Scientist: The target is a pyrimidine reductase family protein from Actinomycetota.

Target sequence: MVDSRWITSELSTVIHSVQRPEASASPYRGSVHQLLPTFLNDANPIELVADAFRTPPANRPWVAVNMVASIDGAIEVEGRSGALGSPADRAMFHALREMPDVILAGAGTVRAENYGPVHLDANAQARRIARGQRPLPRLAVISGSARLDPTSRLFRNATQRPIVVTTESAPANAVAALRDVADVLIAGIDEVDLRDAFAQLRKQELTTLLCEGGPTLNNQLLADDLVDEWCQTISPILVGGTAARGAHGPAMGTANNLKLTRVVVDDDVLLLRYARES

Starting minibinder: MSNNKPKLELRITLIKNGKEKIMILPAYSKDDVRELSELFLKGLPYISKPDDDVEVIFQYREIA

A model of the two together, with the target as the first chain:
Amino acid sequence: MVDSRWITSELSTVIHSVQRPEASASPYRGSVHQLLPTFLNDANPIELVADAFRTPPANRPWVAVNMVASIDGAIEVEGRSGALGSPADRAMFHALREMPDVILAGAGTVRAENYGPVHLDANAQARRIARGQRPLPRLAVISGSARLDPTSRLFRNATQRPIVVTTESAPANAVAALRDVADVLIAGIDEVDLRDAFAQLRKQELTTLLCEGGPTLNNQLLADDLVDEWCQTISPILVGGTAARGAHGPAMGTANNLKLTRVVVDDDVLLLRYARES
Amino acid sequence: MSNNKPKLELRITLIKNGKEKIMILPAYSKDDVRELSELFLKGLPYISKPDDDVEVIFQYREIA
Repeated sequence: MVDSRWITSELSTVIHSVQRPEASASPYRGSVHQLLPTFLNDANPIELVADAFRTPPANRPWVAVNMVASIDGAIEVEGRSGALGSPADRAMFHALREMPDVILAGAGTVRAENYGPVHLDANAQARRIARGQRPLPRLAVISGSARLDPTSRLFRNATQRPIVVTTESAPANAVAALRDVADVLIAGIDEVDLRDAFAQLRKQELTTLLCEGGPTLNNQLLADDLVDEWCQTISPILVGGTAARGAHGPAMGTANNLKLTRVVVDDDVLLLRYARES
Repeated sequence: MSNNKPKLELRITLIKNGKEKIMILPAYSKDDVRELSELFLKGLPYISKPDDDVEVIFQYREIA
């Protein structure tokens, strides 16, 4: 077959002593302690998540979920998830966001948390390129009705073109408005078909996906047996009240079993990873 | 559907202490190739040691 000729860039270079660049903004300077699979004192979150997103299936992405909850299982305090956060949780969250091709969230979560474009610092982008990825992950929003504001900061200030997953029955004018600012992916008729959506993403070579919720979307992922790994931060507070669990919706009938693969601690915060046995 | 389809490929050949690794990335323009190349160079300290001898070759080509 005909091979294309490669043109060499003038940026090609030889470096005899590689110097570490001065750090740009780094919000977390502390370290966490890994207890499992082996004890590591003062571990770096970036190094701890480097082995996330194992080999994806042939027909869909590897799917990880990342959630924080109180000791008693609440995913929010006074309507906001931010009260559950900690420096360690934010550091592990930021490290984890560097890994996937796609960050996925439901439309409700995108609105409630006022999602903006995905940002990573220059070092994170460089590590992604060294792994063979584009510099930034893409944000994908699940919205069966396509009821999203195309002028919102998510779309207006996008750093990578977002994906909107919607249905055939979504209003045509809403879908048309979103096509100006996003790649629209149709999956399902009246409700989003996550298996079909994920098959389409896989065909686009988007092979790793981090779901950031919310609880309704998480429940759909569980019902369709699409979760390969669940990262759970436990904030050391008790809340009570009526807040949802990390997955909320119709009962599945059969529980999904995962294996504990990592335990990390910092102060009184636990950061757990469970993954599908393979 | 999208007008933002990649039009180029960037090949990065990293030679570190005589060992070669090749990475191929999609790119949208010659400006994108340059920016990806500059980002890779900024990232070298995080994937190499201070005393490593490193050569990096950036090559690109058009795709359909």

All the structures and binding outcomes here are computed predictions, and none is a measurement.

What happens with threonine in place of Ser48, in a binder loop?

Colleague: Predicted affinity is essentially unchanged. Serine only grazes the target's Val18, and threonine brushes Val18 and Arg20. The extra methyl group seems to find little to grip, so the starting design remains the running best.

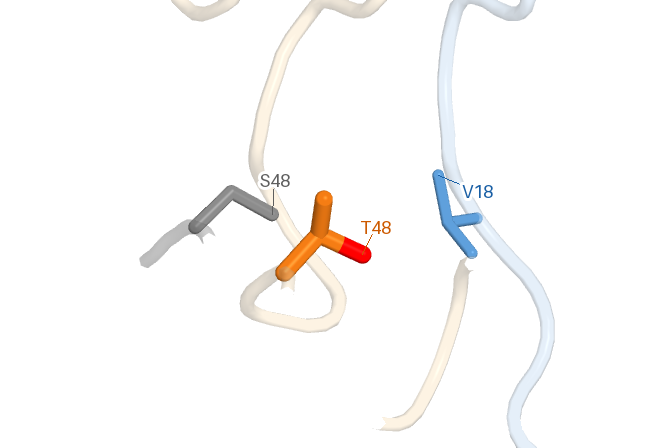
Threonine in place of Ser48 near the target's Val18, with the old side chain gray, the new one orange and target residues blue. These views use one predicted model apiece and draw its polar contacts as dashes; the text counts only contacts that most of the models share.

Scientist: And isoleucine in place of Phe58, on the binder's third strand?

Colleague: The variant is predicted to bind about as tightly, and the edit is not kept. Both residues rest against the target's Leu11 and form backbone hydrogen bonds with Ser9 and Ser12. With those bonds intact, the aromatic ring appears dispensable.

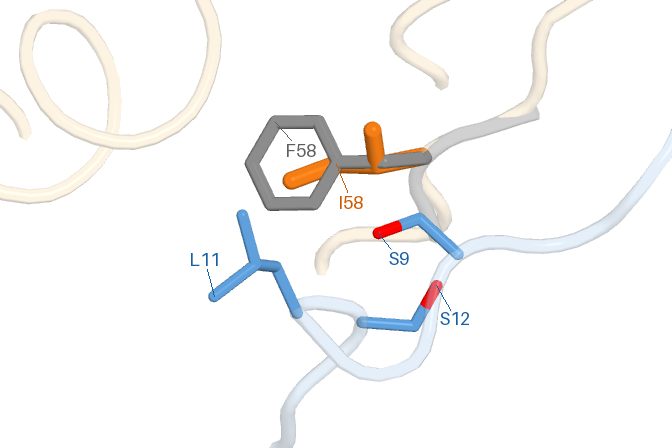
Isoleucine in place of Phe58, with the target's Ser9, Leu11 and Ser12.

Scientist: What about aspartate in place of Ser2, in the binder's opening loop, together with asparagine in place of Glu62, on its third strand?

Colleague: Predicted affinity is higher, and this becomes the running best. Ser2 hardly reached the target's Arg161, whereas Asp2 forms a salt bridge with Arg179, lies against Asp183 and hydrogen-bonds to the backbone of Val184. The binder's Met1 also settles against the target's Ile163 and Leu185. Asn62, like the glutamate, only skims the target's N-terminus. The new charge pair is a plausible cause, but the edits came together, so neither can take the credit.

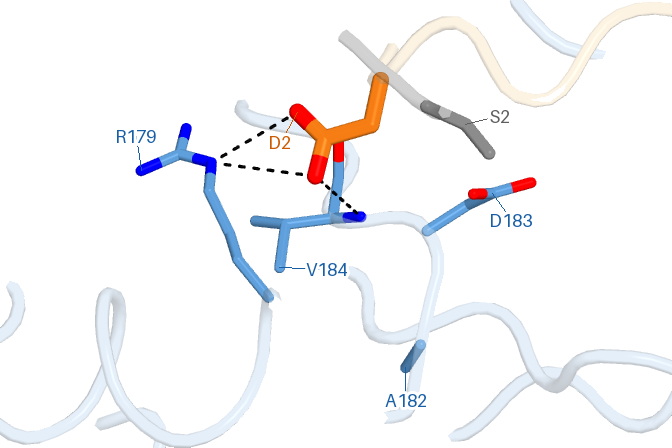
Aspartate in place of Ser2, with the target's Arg179, Asp183 and Val184 and the old binder laid onto the new pose.

Scientist: Suppose tryptophan goes in place of both Met23, on the binder's second strand, and Ser37, in its helix?

Colleague: That variant is predicted to bind more weakly and is dropped. Met23 lay against the target's Ala130 and Ser37 against Leu11. The variant cannot be placed reliably on the target, so its contacts are unknown. Such large rings may crowd these sites, though either edit could be responsible.

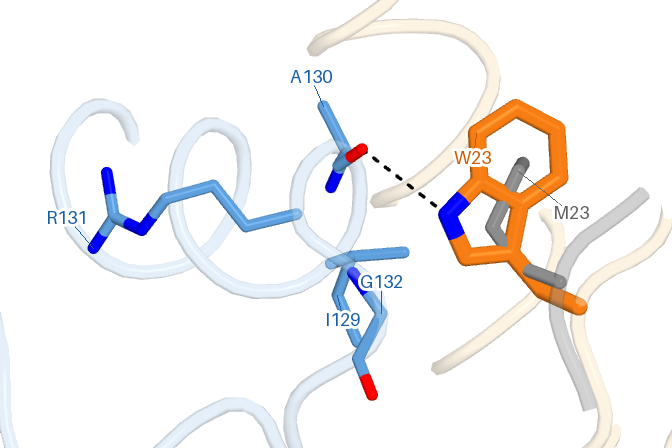
Tryptophan in place of Met23, with the target's Ile129, Ala130, Arg131 and Gly132.

Scientist: How does leucine in place of Asp53 fare, in the loop before the binder's third strand?

Colleague: Predicted affinity is lower, so aspartate stays. It hydrogen-bonds to the backbone of the target's Ser17, which a leucine side chain cannot do, and leucine finds no lasting contact instead. The binder's Met1 also loses its hold. The position may suit a polar residue, although the cause is uncertain.

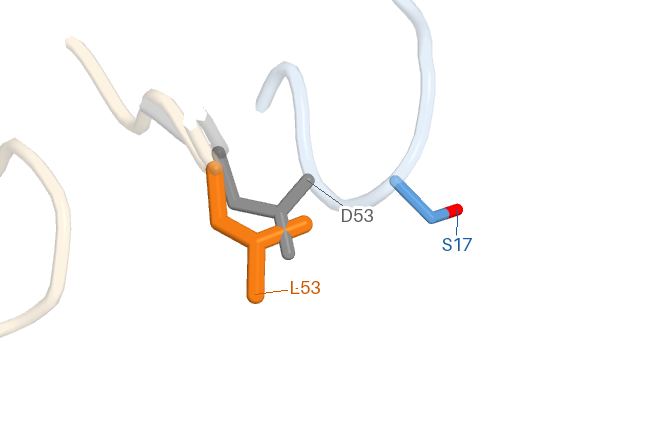
Leucine in place of Asp53 near the target's Ser17, with the old binder laid onto the new pose.

Scientist: What does glutamine in place of the binder's Asp2 do?

Colleague: It is predicted to bind more weakly, and Asp2 is retained. Glutamine is longer and neutral, so it cannot reproduce the salt bridge with the target's Arg179. That suggests the charge helps in this design, but the variant's placement is too uncertain to show which contacts survive.

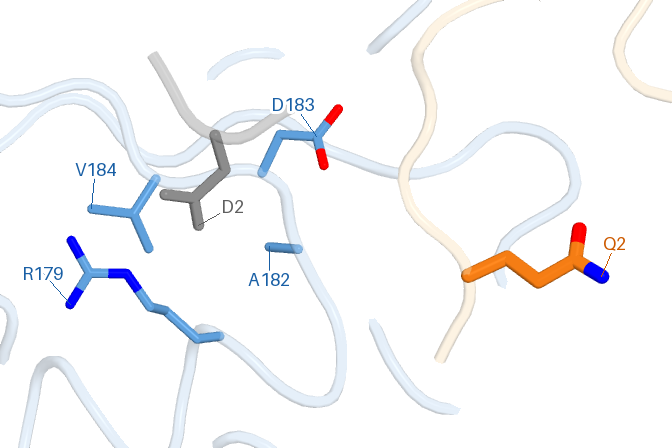
Glutamine in place of Asp2, laid onto the earlier design's pose, with the target's Arg179, Asp183 and Val184.

Scientist: And alanine in place of Gln59, on the binder's third strand?

Colleague: Predicted affinity holds about level, leaving the running best as it is. Glutamine lies along the target's Trp6, Ile7 and Thr8 and hydrogen-bonds to Thr8, while alanine reaches only Trp6. The binder's Asp53 also loses its bond to the target's Ser17 at no evident cost, so that bond alone may not explain the Leu53 result.

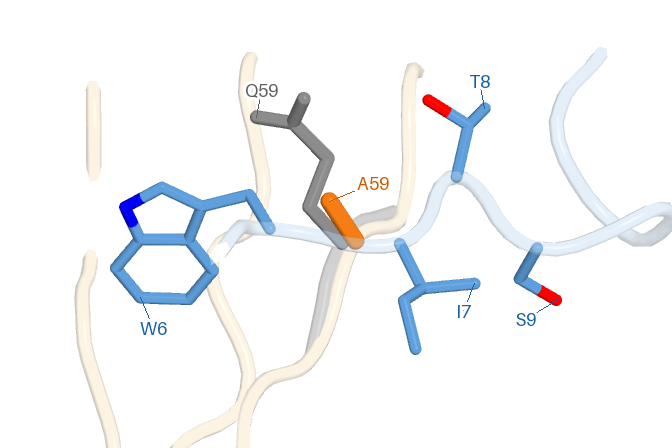
Alanine in place of Gln59, with the target's Trp6, Ile7, Thr8 and Ser9.

Scientist: What comes of glutamine in place of Leu25, on the binder's second strand?

Colleague: This variant is predicted to bind more tightly and takes over as the running best. Leucine leaned on the target's Ile129 and Gly132, where a helix gives way to a loop. Glutamine hydrogen-bonds to Arg134 and the backbone of Gln133, so an amide probably suits this loop's exposed polar groups better. The binder's Leu39 also meets the target's Gln125 and Ala126, while Met1 lets go. Those shifts occurred with Leu53 too, which points to the new hydrogen bonds as the useful difference.

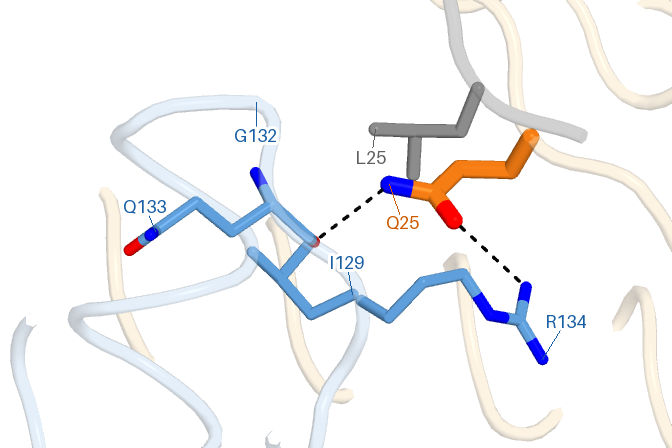
Glutamine in place of Leu25, with the target's Ile129, Gly132, Gln133 and Arg134.

Scientist: How about leucine in place of Ile47, in the binder's helix?

Colleague: Predicted affinity is much lower, and the edit is discarded. Both side chains touch the target's Ala130. Elsewhere the binder's Asn4 leaves the target's Arg161, while new hydrogen bonds reach Arg127 and Arg20. These contacts don't explain so large a drop. Isoleucine branches closer to the backbone, and that shape may matter to the fit.

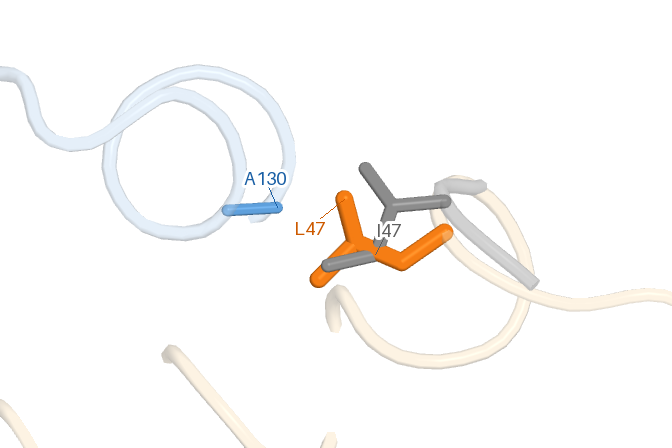
Leucine in place of Ile47, beside the target's Ala130.

Scientist: And lysine in place of Leu44, in the same helix?

Colleague: The variant is predicted to bind far more weakly, so leucine stays. It makes only glancing contact with the target's Ile15, and lysine just skims Glu22 and Ala126. The binder's Gln25 also loses its hydrogen bond to the target's Arg134. Leu44 may help hold the helix in position, a nonpolar job that a charged side chain would do poorly.

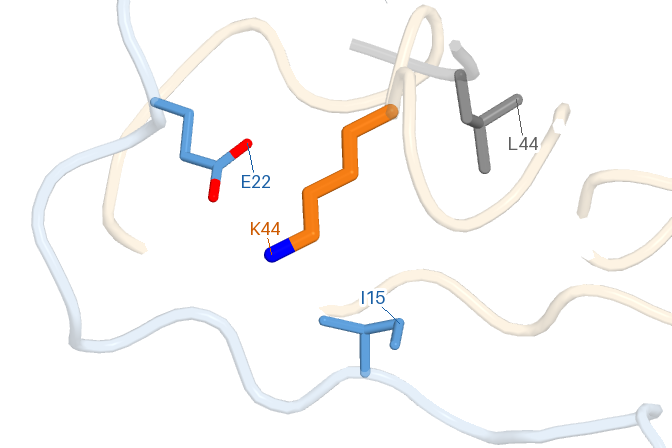
Lysine in place of Leu44, with the target's Ile15 and Glu22.

Scientist: What about glutamine in place of Met23, on the binder's second strand?

Colleague: Predicted affinity is higher, making this the new running best. Methionine rested against the target's Gly132, whereas glutamine hydrogen-bonds to the backbone of Ile129. Carbonyl groups at the end of a helix often lack partners, and a slender amide can plausibly supply one. The binder's Ile12 also gains contact with the target's Ile129, and Gln59 with Ile7.

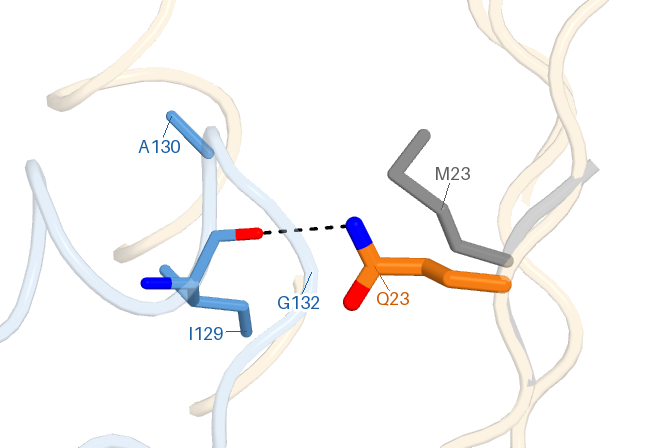
Glutamine in place of Met23, with the target's Ile129, Ala130 and Gly132.

Scientist: What follows from leucine in place of Lys30, at the start of the binder's helix?

Colleague: There is no real change in predicted affinity, and the edit is left behind. Neither residue keeps in contact with the target, so the added hydrophobic surface presumably has nothing there to cover.

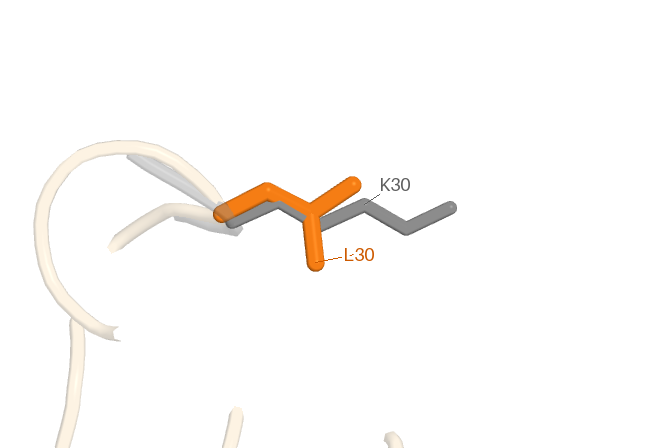
Leucine in place of Lys30, with no target residue close enough to draw.

Scientist: And lysine in place of Arg34, further along that helix?

Colleague: It is predicted to bind much as before, so arginine remains. Both are positively charged and only brush the target's Leu11. A hydrogen bond appears between the binder's Tyr46 and the target's Arg127, with no apparent benefit.

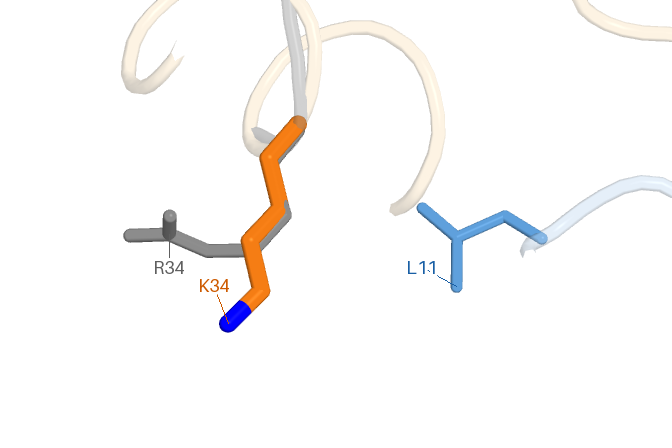
Lysine in place of Arg34, near the target's Leu11.

Scientist: How does glutamine in place of Glu55 do, on the binder's third strand?

Colleague: Predicted affinity stays about the same, as does the running best. Either side chain lies against the target's Val14. That nonpolar neighbor offers no charge to pair with, which may be why removing the charge matters little.

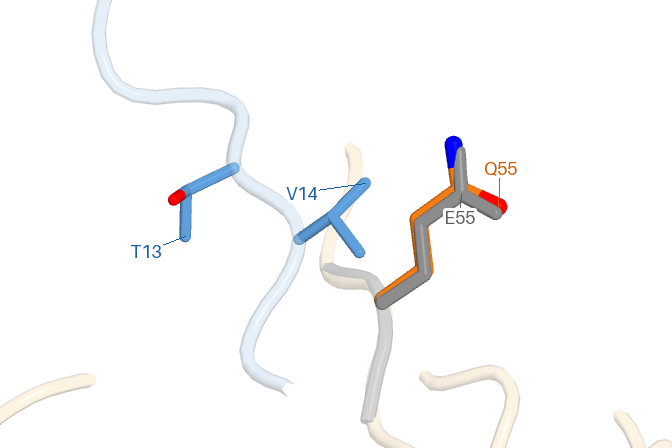
Glutamine in place of Glu55, with the target's Thr13 and Val14.

Scientist: What if the binder has both threonine in place of Ser48 and glutamine in place of Glu55?

Colleague: The pair leaves predicted affinity about where it was, and neither is kept. Thr48 again grazes the target's Val18 and Arg20, and Gln55 preserves the contact with Val14. The bond from the binder's Tyr46 to the target's Arg127 reappears, still without evident gain.

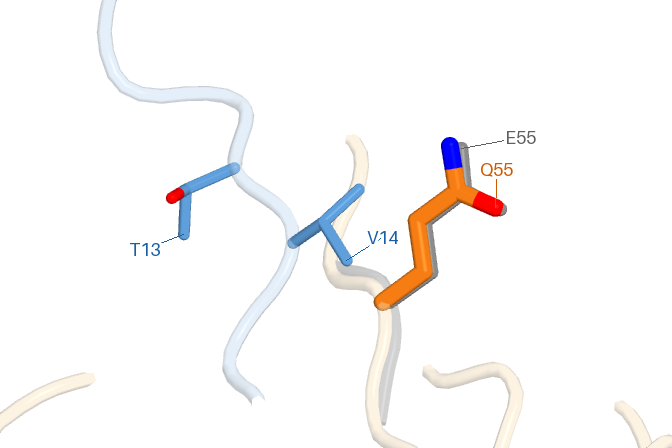
Glutamine in place of Glu55 in the paired variant, with the target's Thr13 and Val14.

Scientist: And lysine in place of Asn3, in the binder's opening loop?

Colleague: The variant is predicted to bind about equally well and is not adopted. Neither residue engages the target consistently, so the added charge seems to have no partner. The binder's Gln59 slips away from the target's Ile7 without noticeable effect.

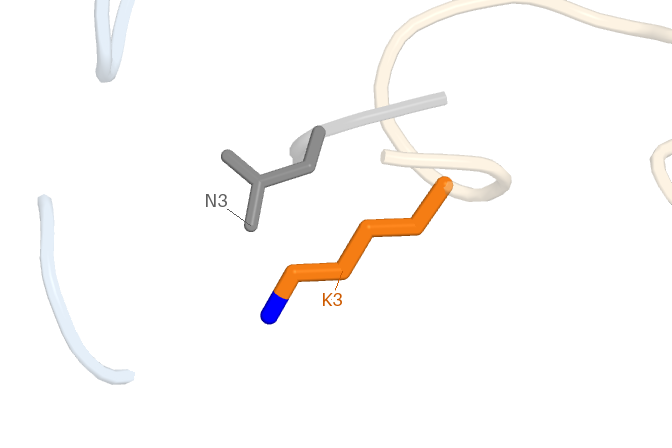
Lysine in place of Asn3, with the old binder laid onto the new pose and no target residue close enough to draw.

Scientist: Which design comes out best overall?

Colleague: The one carrying Asp2, Gln23, Gln25 and Asn62. It is predicted to bind far more tightly than the starting design, and its interface is modelled with confidence.

Final sequence: MDNNKPKLELRITLIKNGKEKIQIQPAYSKDDVRELSELFLKGLPYISKPDDDVEVIFQYRNIA

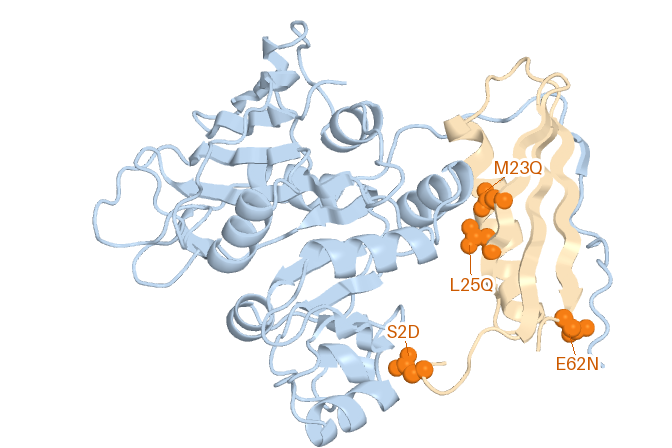
The whole final complex, with the target pale blue, the binder pale orange and side chains that differ from the start as orange spheres.

Scientist: So what does this target want from a binder?

Colleague: The predictions favor a strand running along the target's N-terminal stretch, with the binder's Val54, Val56, Phe58 and Tyr60 pairing backbone to backbone with Ile15, Thr13, Ser9 and Ile7. The side chains at binder positions 55, 58 and 59 tolerate the changes tried.

They also favor a hydrophobic helix face, with the binder's Leu36, Leu39, Phe40 and Ile47 covering the target's Ala126, Ile129, Ala130 and Pro135. Beside it, glutamines at binder positions 23 and 25 supply hydrogen bonds to the target's Ile129, Gln133 and Arg134. Aspartate is preferred to glutamine at binder position 2, though its salt bridge is not among the final design's modelled contacts.

The predictions count against lysine at binder position 44, leucine at 47 or 53, and paired tryptophans at 23 and 37. Edits at positions 3, 30, 34 and 48, which have little or no target contact, offer no predicted gain, but Leu44 shows that a residue with little contact can still matter greatly.